User: My target is a pyridoxamine 5'-phosphate oxidase family protein from Hyphomicrobiales, possibly one domain of it: MGVREMTERESREVLAHRNVGHLACVHDNRPYVVPVHYAFDGEKLYVFSLAGQKVDWMRSNPNACLQVEESGEHHRWKSVLVQGTYQ
My starting design is a 69-residue minibinder: EVHRADPDGGEGGYLEIPVPAEDDDSAVIEVLEAIIAQMERNNFPEDAEIIPLFKRLLAKHRRRRAAAQ

Computed backbone of the complex, before any changes:
Amino acid sequence: MGVREMTERESREVLAHRNVGHLACVHDNRPYVVPVHYAFDGEKLYVFSLAGQKVDWMRSNPNACLQVEESGEHHRWKSVLVQGTYQ
Amino acid sequence: EVHRADPDGGEGGYLEIPVPAEDDDSAVIEVLEAIIAQMERNNFPEDAEIIPLFKRLLAKHRRRRAAAQ
């Protein structure tokens, strides 16, 4: 039924409580989504792909979005989107 | 149109995502240490097989850095 926007605090809690997310990136004007491991220390977002292939694509277009979700009881779930740029 | 690098409207800023070059061992080590630490803090059973993989990568980069000094 109802969907509500999470607060920044709730979003940061989800980021701290998970280890894997899906990283969206753009290469040659096409979107790609890959699973990555990540860490969030409250200030920086670290991402790493064990496959390694997408690193070169990240440098060609710096725009990225990380989606992290956390399932709760009774079909509740939380989804966090973090938009950012590669450095 | 699309999306600017504005990670969460609440802060009005965006998160920068470090993407170190593979041969920048110090930068890669920082990334791996942060990820391993978060996995160990969260301590999910499914990570028990993954953490060793990250630790082997970390050890590889630490050895490369030491050898280059």
């Amino acid at each position: 039924m109802g969907v509500r926007e999470m607060t920044e605090r709730e979003s940061r809690e989800v980021l701290a409580h998970r280890n894997v997310g899906h990283l969206a990136c753009v290469h040659d004007n096409r979107p790609y989504v890959v699973p990555v491991h990540y860490a969030f220390d409250g200030e920086k977002l670290y991402v790493f792909s064990l496959a390694g292939q997408k690193v070169d694509w990240m440098r060609s277009n710096p725009n990225a979005c990380l989606q992290v979700e956390e399932s709760g009881e009774h079909h509740r779930w939380k989804s966090v989107l973090v938009q950012g740029t590669y450095q | 149109e699309v999306h600017r690098a504005d990670p969460d409207g609440g802060e009005g800023g965006y998160l920068e995502i470090p993407v170190p070059a593979e041969d920048d061992d110090s930068a890669v080590i920082e990334v791996l240490e942060a990820i391993i630490a978060q996995m160990e803090r969260n301590n999910f059973p499914e990570d028990a097989e993954i953490i060793p993989l990250f630790k082997r990568l970390l050890a590889k980069h630490r050895r490369r850095r030491a050898a280059a000094q």
How does it sit?

Reply: The binder's second strand pairs with the backbone of target Thr85 and Gln87. Its first helix lies against target Tyr46 and Phe48, and its second meets target Asn19, His37 and Leu50. These structures and all the outcomes, however plausible, are computed rather than measured.

Each candidate is made from and compared with the template, the best design so far. Residues are the binder's unless marked as the target's.

User: What do P7A, Q38L, D47K and F54I do?

Reply: The candidate ranks far lower, with no reliable placement. Gln38, in the first helix, hydrogen-bonds to the backbone of target Leu15, Arg18 and Phe40. Leucine's side chain cannot, which is one plausible cause among four mutations.

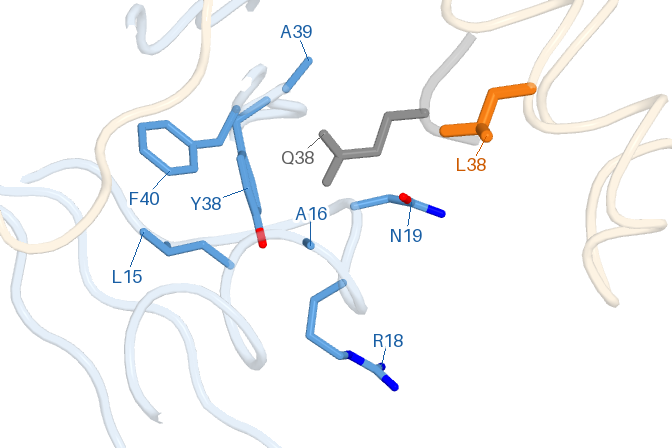
Q38L overlaid on the template's pose, with the old side chain gray, the new orange, and target residues including Leu15, Arg18 and Phe40 blue. Only one of the repeated predictions is pictured each time, with dashes for its possible hydrogen bonds; a bond that most other predictions lack is treated as absent in the text.

User: And R4Y with D47L?

Reply: They underperform badly in silico, leaving the binding mode uncertain. Arg4 only grazes target Gln83, whereas Asp47, in the second helix, makes a hydrogen bond to target Asn19 that leucine would forfeit.

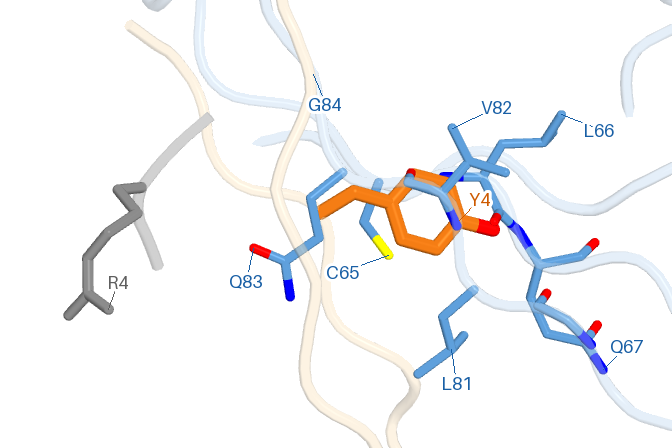
R4Y overlaid near target Val82 and Gln83.

User: What about L15A and N42S?

Reply: This pair ranks lower. Alanine keeps the strand pairing but loses leucine's packing against target Phe40 and Val82. Serine bonds to the backbone of target His17, replacing asparagine's bonds to target Ala16 and Asn19. Either side chain may be too short.

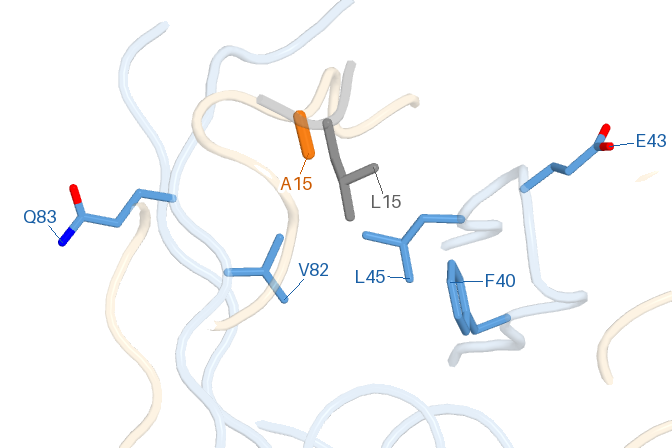
L15A beside target Phe40 and Val82.

User: How do D8F, Q38E and F54Y fare?

Reply: They are computed to be highly unfavorable, and no dependable pose emerges. Phe8 removes a charge near target Glu8, but glutamate lacks Gln38's ability to donate hydrogen bonds to backbone carbonyls, which may matter more.

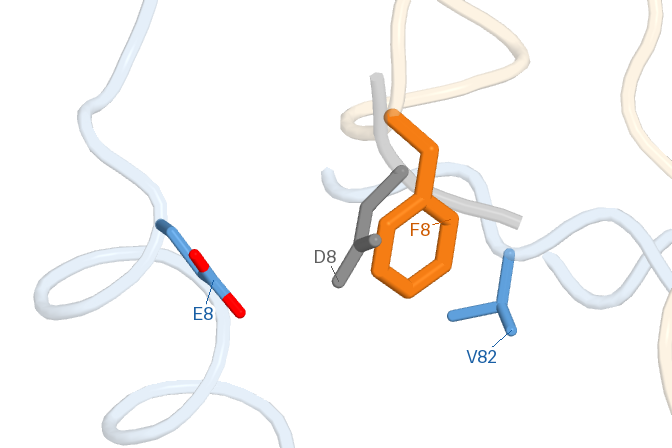
D8F overlaid near target Glu8 and Val82.

User: What follows from R4N, I17Y and I50L?

Reply: The candidate ranks much lower and cannot be placed confidently. Ile17, in the second strand, nestles against target Leu45 and Val47, where tyrosine may be too bulky, though its effect is not isolated.

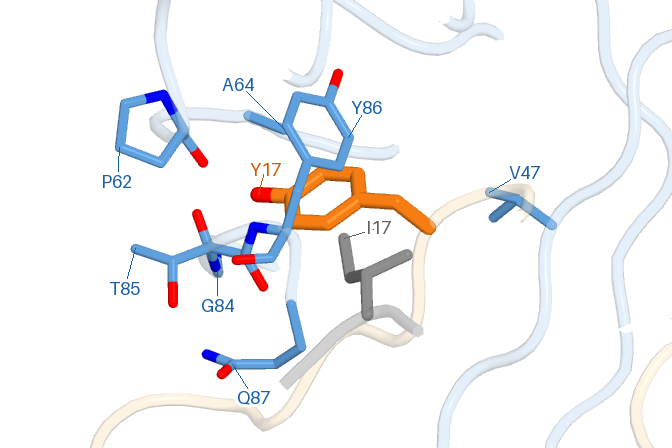
I17Y overlaid near target Val47, Ala64 and Tyr86.

User: And Y14K, V19A, I35F and M39F?

Reply: These underperform severely in silico, without a convincing pose. Alanine would shrink Val19's hydrophobic contact with target Val55 and Met58, while Phe35 might crowd the spot isoleucine fills beside target His37 and Phe48.

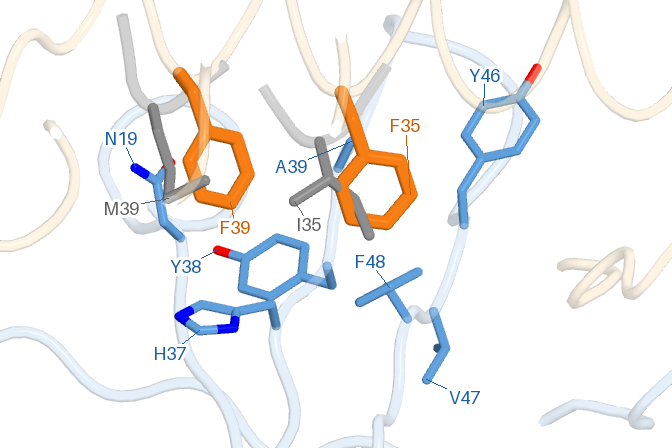
I35F and M39F near target Asn19, His37 and Phe48.

User: What happens with E11M, I17L and D47S?

Reply: The combination ranks far lower. The binder shifts, Leu17 has no steady contact, and its neighbors lose target Tyr46, Thr85 and Gln87. Met11 merely brushes the target, and Ser47 still bonds to target Asn19. The contacts do not reveal which mutation causes the shift.

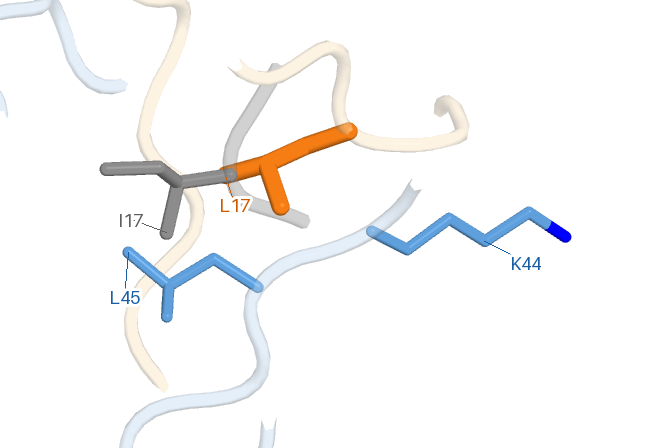
I17L near target Lys44 and Leu45, with the template overlaid on the new pose.

User: How about P7I, Y14R, E16R and A34D?

Reply: That set is computed to be strongly unfavorable, with no trustworthy placement. Ala34 holds the first helix close against target Tyr46, so burying an aspartate there is one possible cost.

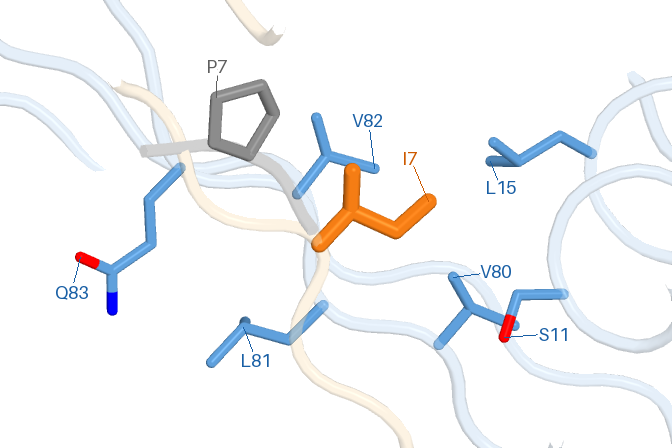
P7I near target Ser11 and Val82.

User: And H3Y, P7L and P18I?

Reply: This candidate ranks higher and becomes the template. Pro18 rests on target Tyr46; Ile18 keeps that contact, adds target Lys44 and pairs with the backbone of target Leu45 and Val47. Replacing proline frees a backbone NH, which plausibly helps the strand pair. Leu7 reaches target Glu8 and Ser11 as well as Val82, while Tyr3, like histidine, has no steady partner. Some Ile17 packing is lost, and no single mutation can take the credit.

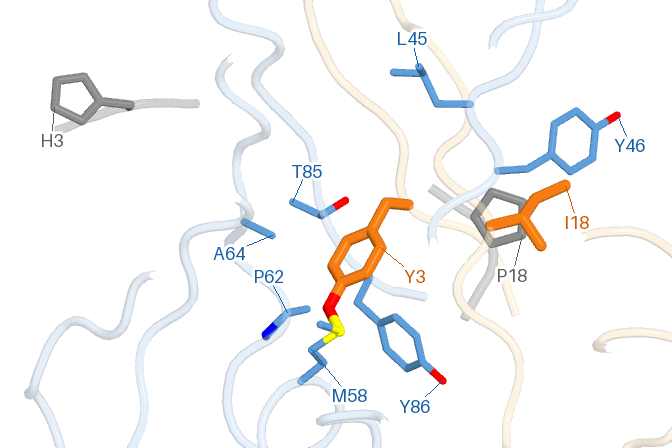
H3Y and P18I with target Leu45 and Tyr46, the previous template overlaid.

User: What do V2W, Y3F and L15F do?

Reply: They rank about level with the template, which stays. Previously unengaged, positions 2 and 3 now pair with the backbone of target Gly2, Arg4, Trp77 and Ser79. Phe15 adds target Phe40 and Glu43 to leucine's contact with target Val82. Why this brings no gain is unclear.

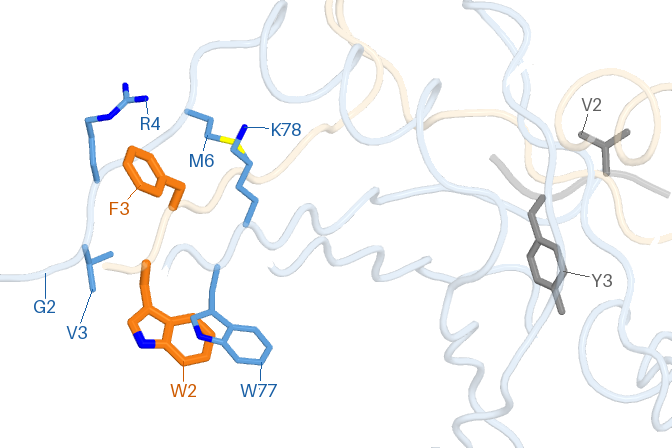
Y3F and V2W near target Val3, Met6 and Trp77, the template overlaid.

User: What about R4N, I18S, E30I and F54Q?

Reply: They underperform heavily in silico, and the pose is unresolved. Serine would give up much of Ile18's packing on target Lys44 and Tyr46, and glutamine removes the ring lying against target His37 and Leu50.

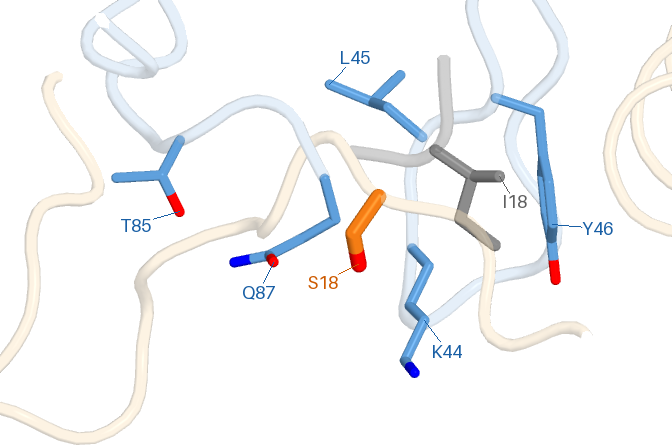
I18S beside target Lys44 and Tyr46.

User: And E16D, P20E, E22D and L32R?

Reply: The result ranks far lower, lacking a reliable pose. Pro20 and Leu32 both touch target Phe48, and charged replacements probably suit that aromatic surface poorly.

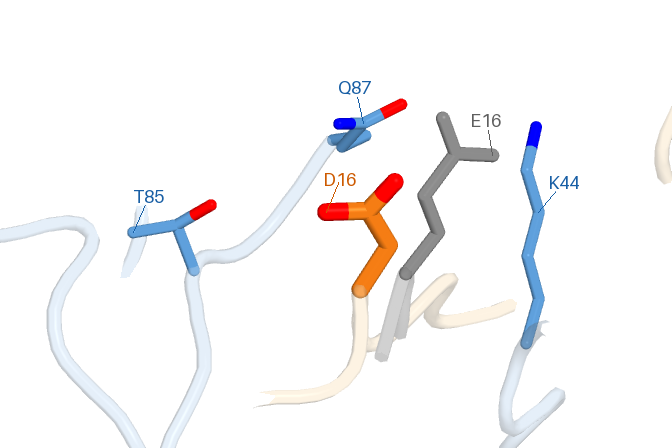
E16D near target Lys44 and Gln87.

User: How do E16N, E30R, I35Y and F54E compare?

Reply: They are computed to be very unfavorable, with no clear binding mode. Ile35 and Phe54 meet target His37 from different helices. Enlarging one and charging the other may disrupt that shared patch.

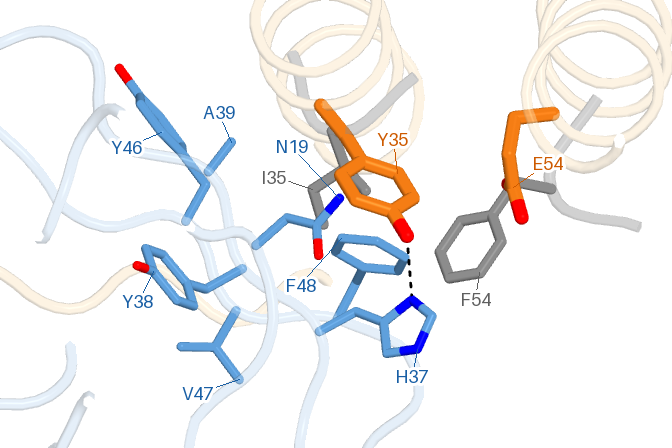
I35Y and F54E around target His37 and Phe48.

User: What of D8S, E30Y and Q38Y?

Reply: This candidate ranks much lower and has no dependable placement. Tyrosine is unlikely to reproduce Gln38's bonds to the target backbone. That fits the leucine and glutamate candidates, although each carries other mutations too.

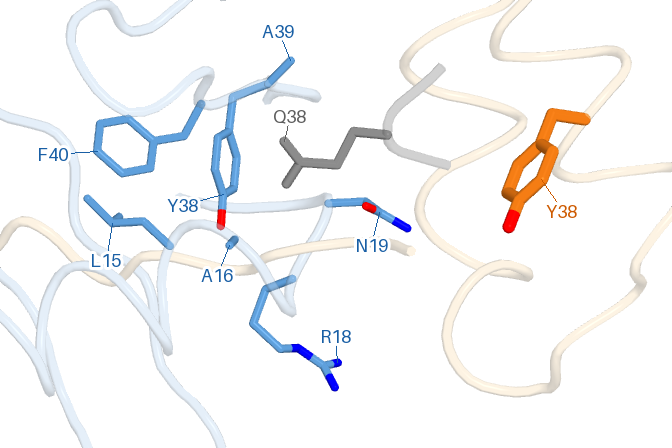
Q38Y overlaid near target Leu15, Arg18 and Phe40.

User: And A21S, E22Q, M39G and D47V?

Reply: They underperform in silico. Gly39 nearly loses methionine's contact with target Asn19, and Val47 touches that residue without aspartate's hydrogen bond, suggesting a looser fit. In the loop, Ser21 stays marginal and Gln22 gives up packing on target Gln53.

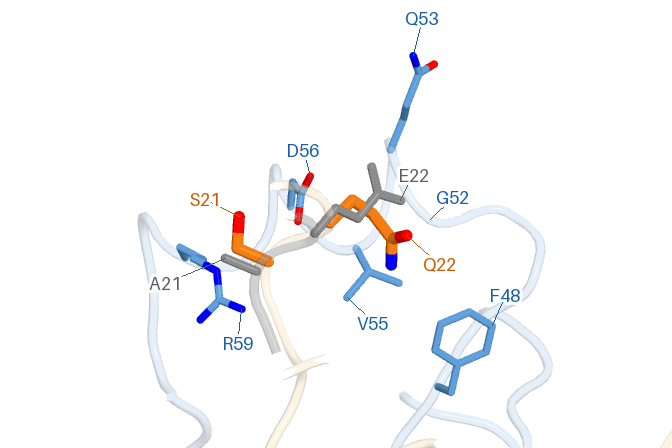
E22Q and A21S near target Gln53 and Arg59.

User: What do E1N and E16P give?

Reply: The pair outperforms the template in silico and is carried forward. Glu1 has no steady contact, but Asn1 pairs with the backbone of target His75 and Trp77. Pro16 retains the contact with target Lys44 and the backbone bond to target Leu45, and adds target Gln87. A better anchored terminus or a stiffer strand could explain the gain.

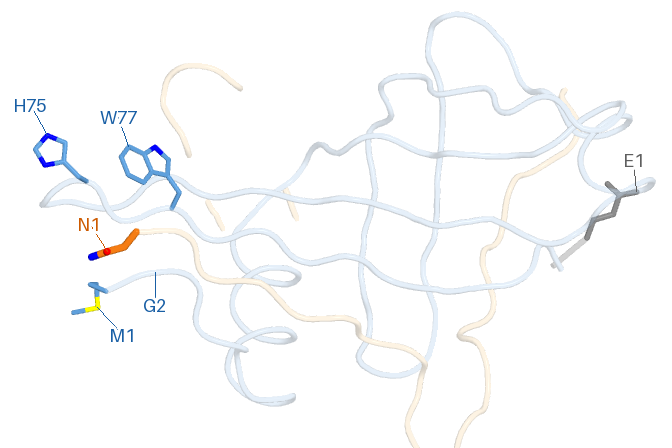
E1N near target His75 and Trp77, the previous template overlaid.

User: How about E22R, I35M and M39L?

Reply: They rank far lower. Arg22 remains peripheral, Met35 keeps isoleucine's partners, and Leu39 still touches target Asn19. Asp47 loses its bond to that asparagine, but Glu46 gains a salt bridge to target Arg18, so the contacts hardly explain so large a drop.

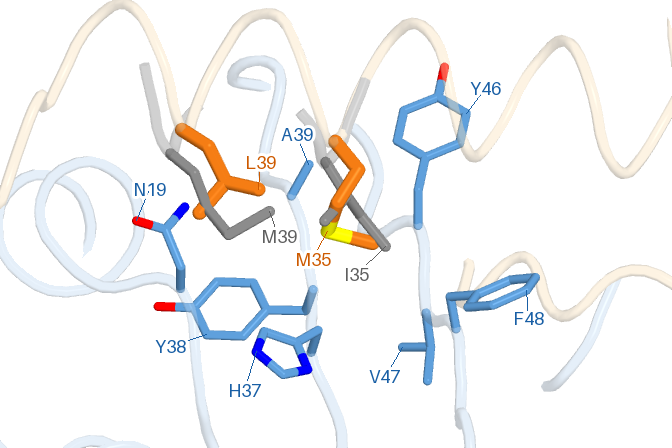
I35M and M39L beside target Asn19, His37 and Phe48.

User: And Y14G, I17L, A21D and F54Y?

Reply: This set is computed to be favorable and joins the template. Where Ala21 only grazes target Val55 and Arg59, Asp21 packs against the former and forms a salt bridge with the latter. Tyr54 keeps phenylalanine's packing and adds a hydrogen bond to target His37. These polar gains may outweigh the reduced packing of Gly14 and Leu17. Both I17L and F54Y also appear in much lower-ranked candidates, so context seems to matter.

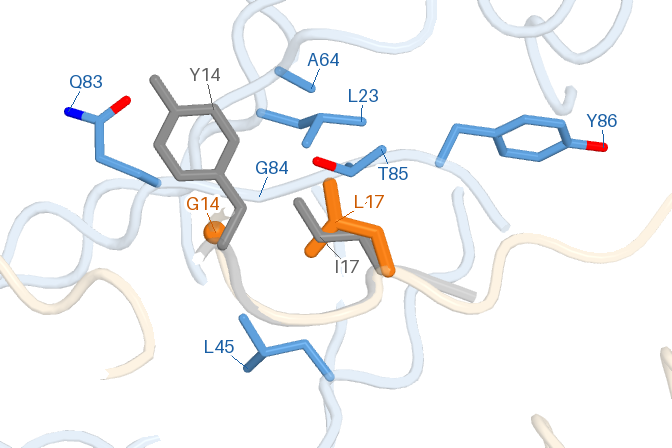
I17L and Y14G near target Leu45, Gly84 and Thr85.

User: Which design is best overall?

Reply: The latest template ranks far higher than the start and has a confidently predicted interface. It carries E1N, H3Y, P7L, Y14G, E16P, I17L, P18I, A21D and F54Y: NVYRADLDGGEGGGLPLIVPDEDDDSAVIEVLEAIIAQMERNNFPEDAEIIPLYKRLLAKHRRRRAAAQ

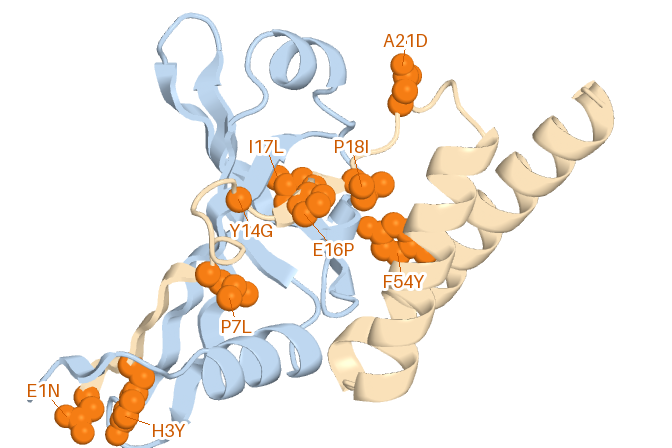
The final complex, with the target pale blue, the binder pale orange and side chains differing from the start as orange spheres.

User: What does this target want from a binder?

Reply: The predictions favor two strands paired with the target's backbone, through positions 1 to 7 and 15 to 18, with aliphatic side chains at 7, 17 and 18 and leucine or phenylalanine at 15. They favor nonpolar Pro20, Val31, Leu32, Ala34 and Ile35 over target Tyr46 and Phe48, and an aromatic ring at 54 beside target His37. The modelled polar anchors are Gln38 on the target backbone, Asn42 and Asp47 on target Asn19, and Asp21 on target Arg59.

Because the mutations come in groups, these preferences are inferences. They argue against replacing Gln38 or Asp47, trimming 15 or 18, putting rings at 17 or 35, and adding charges to the nonpolar patch.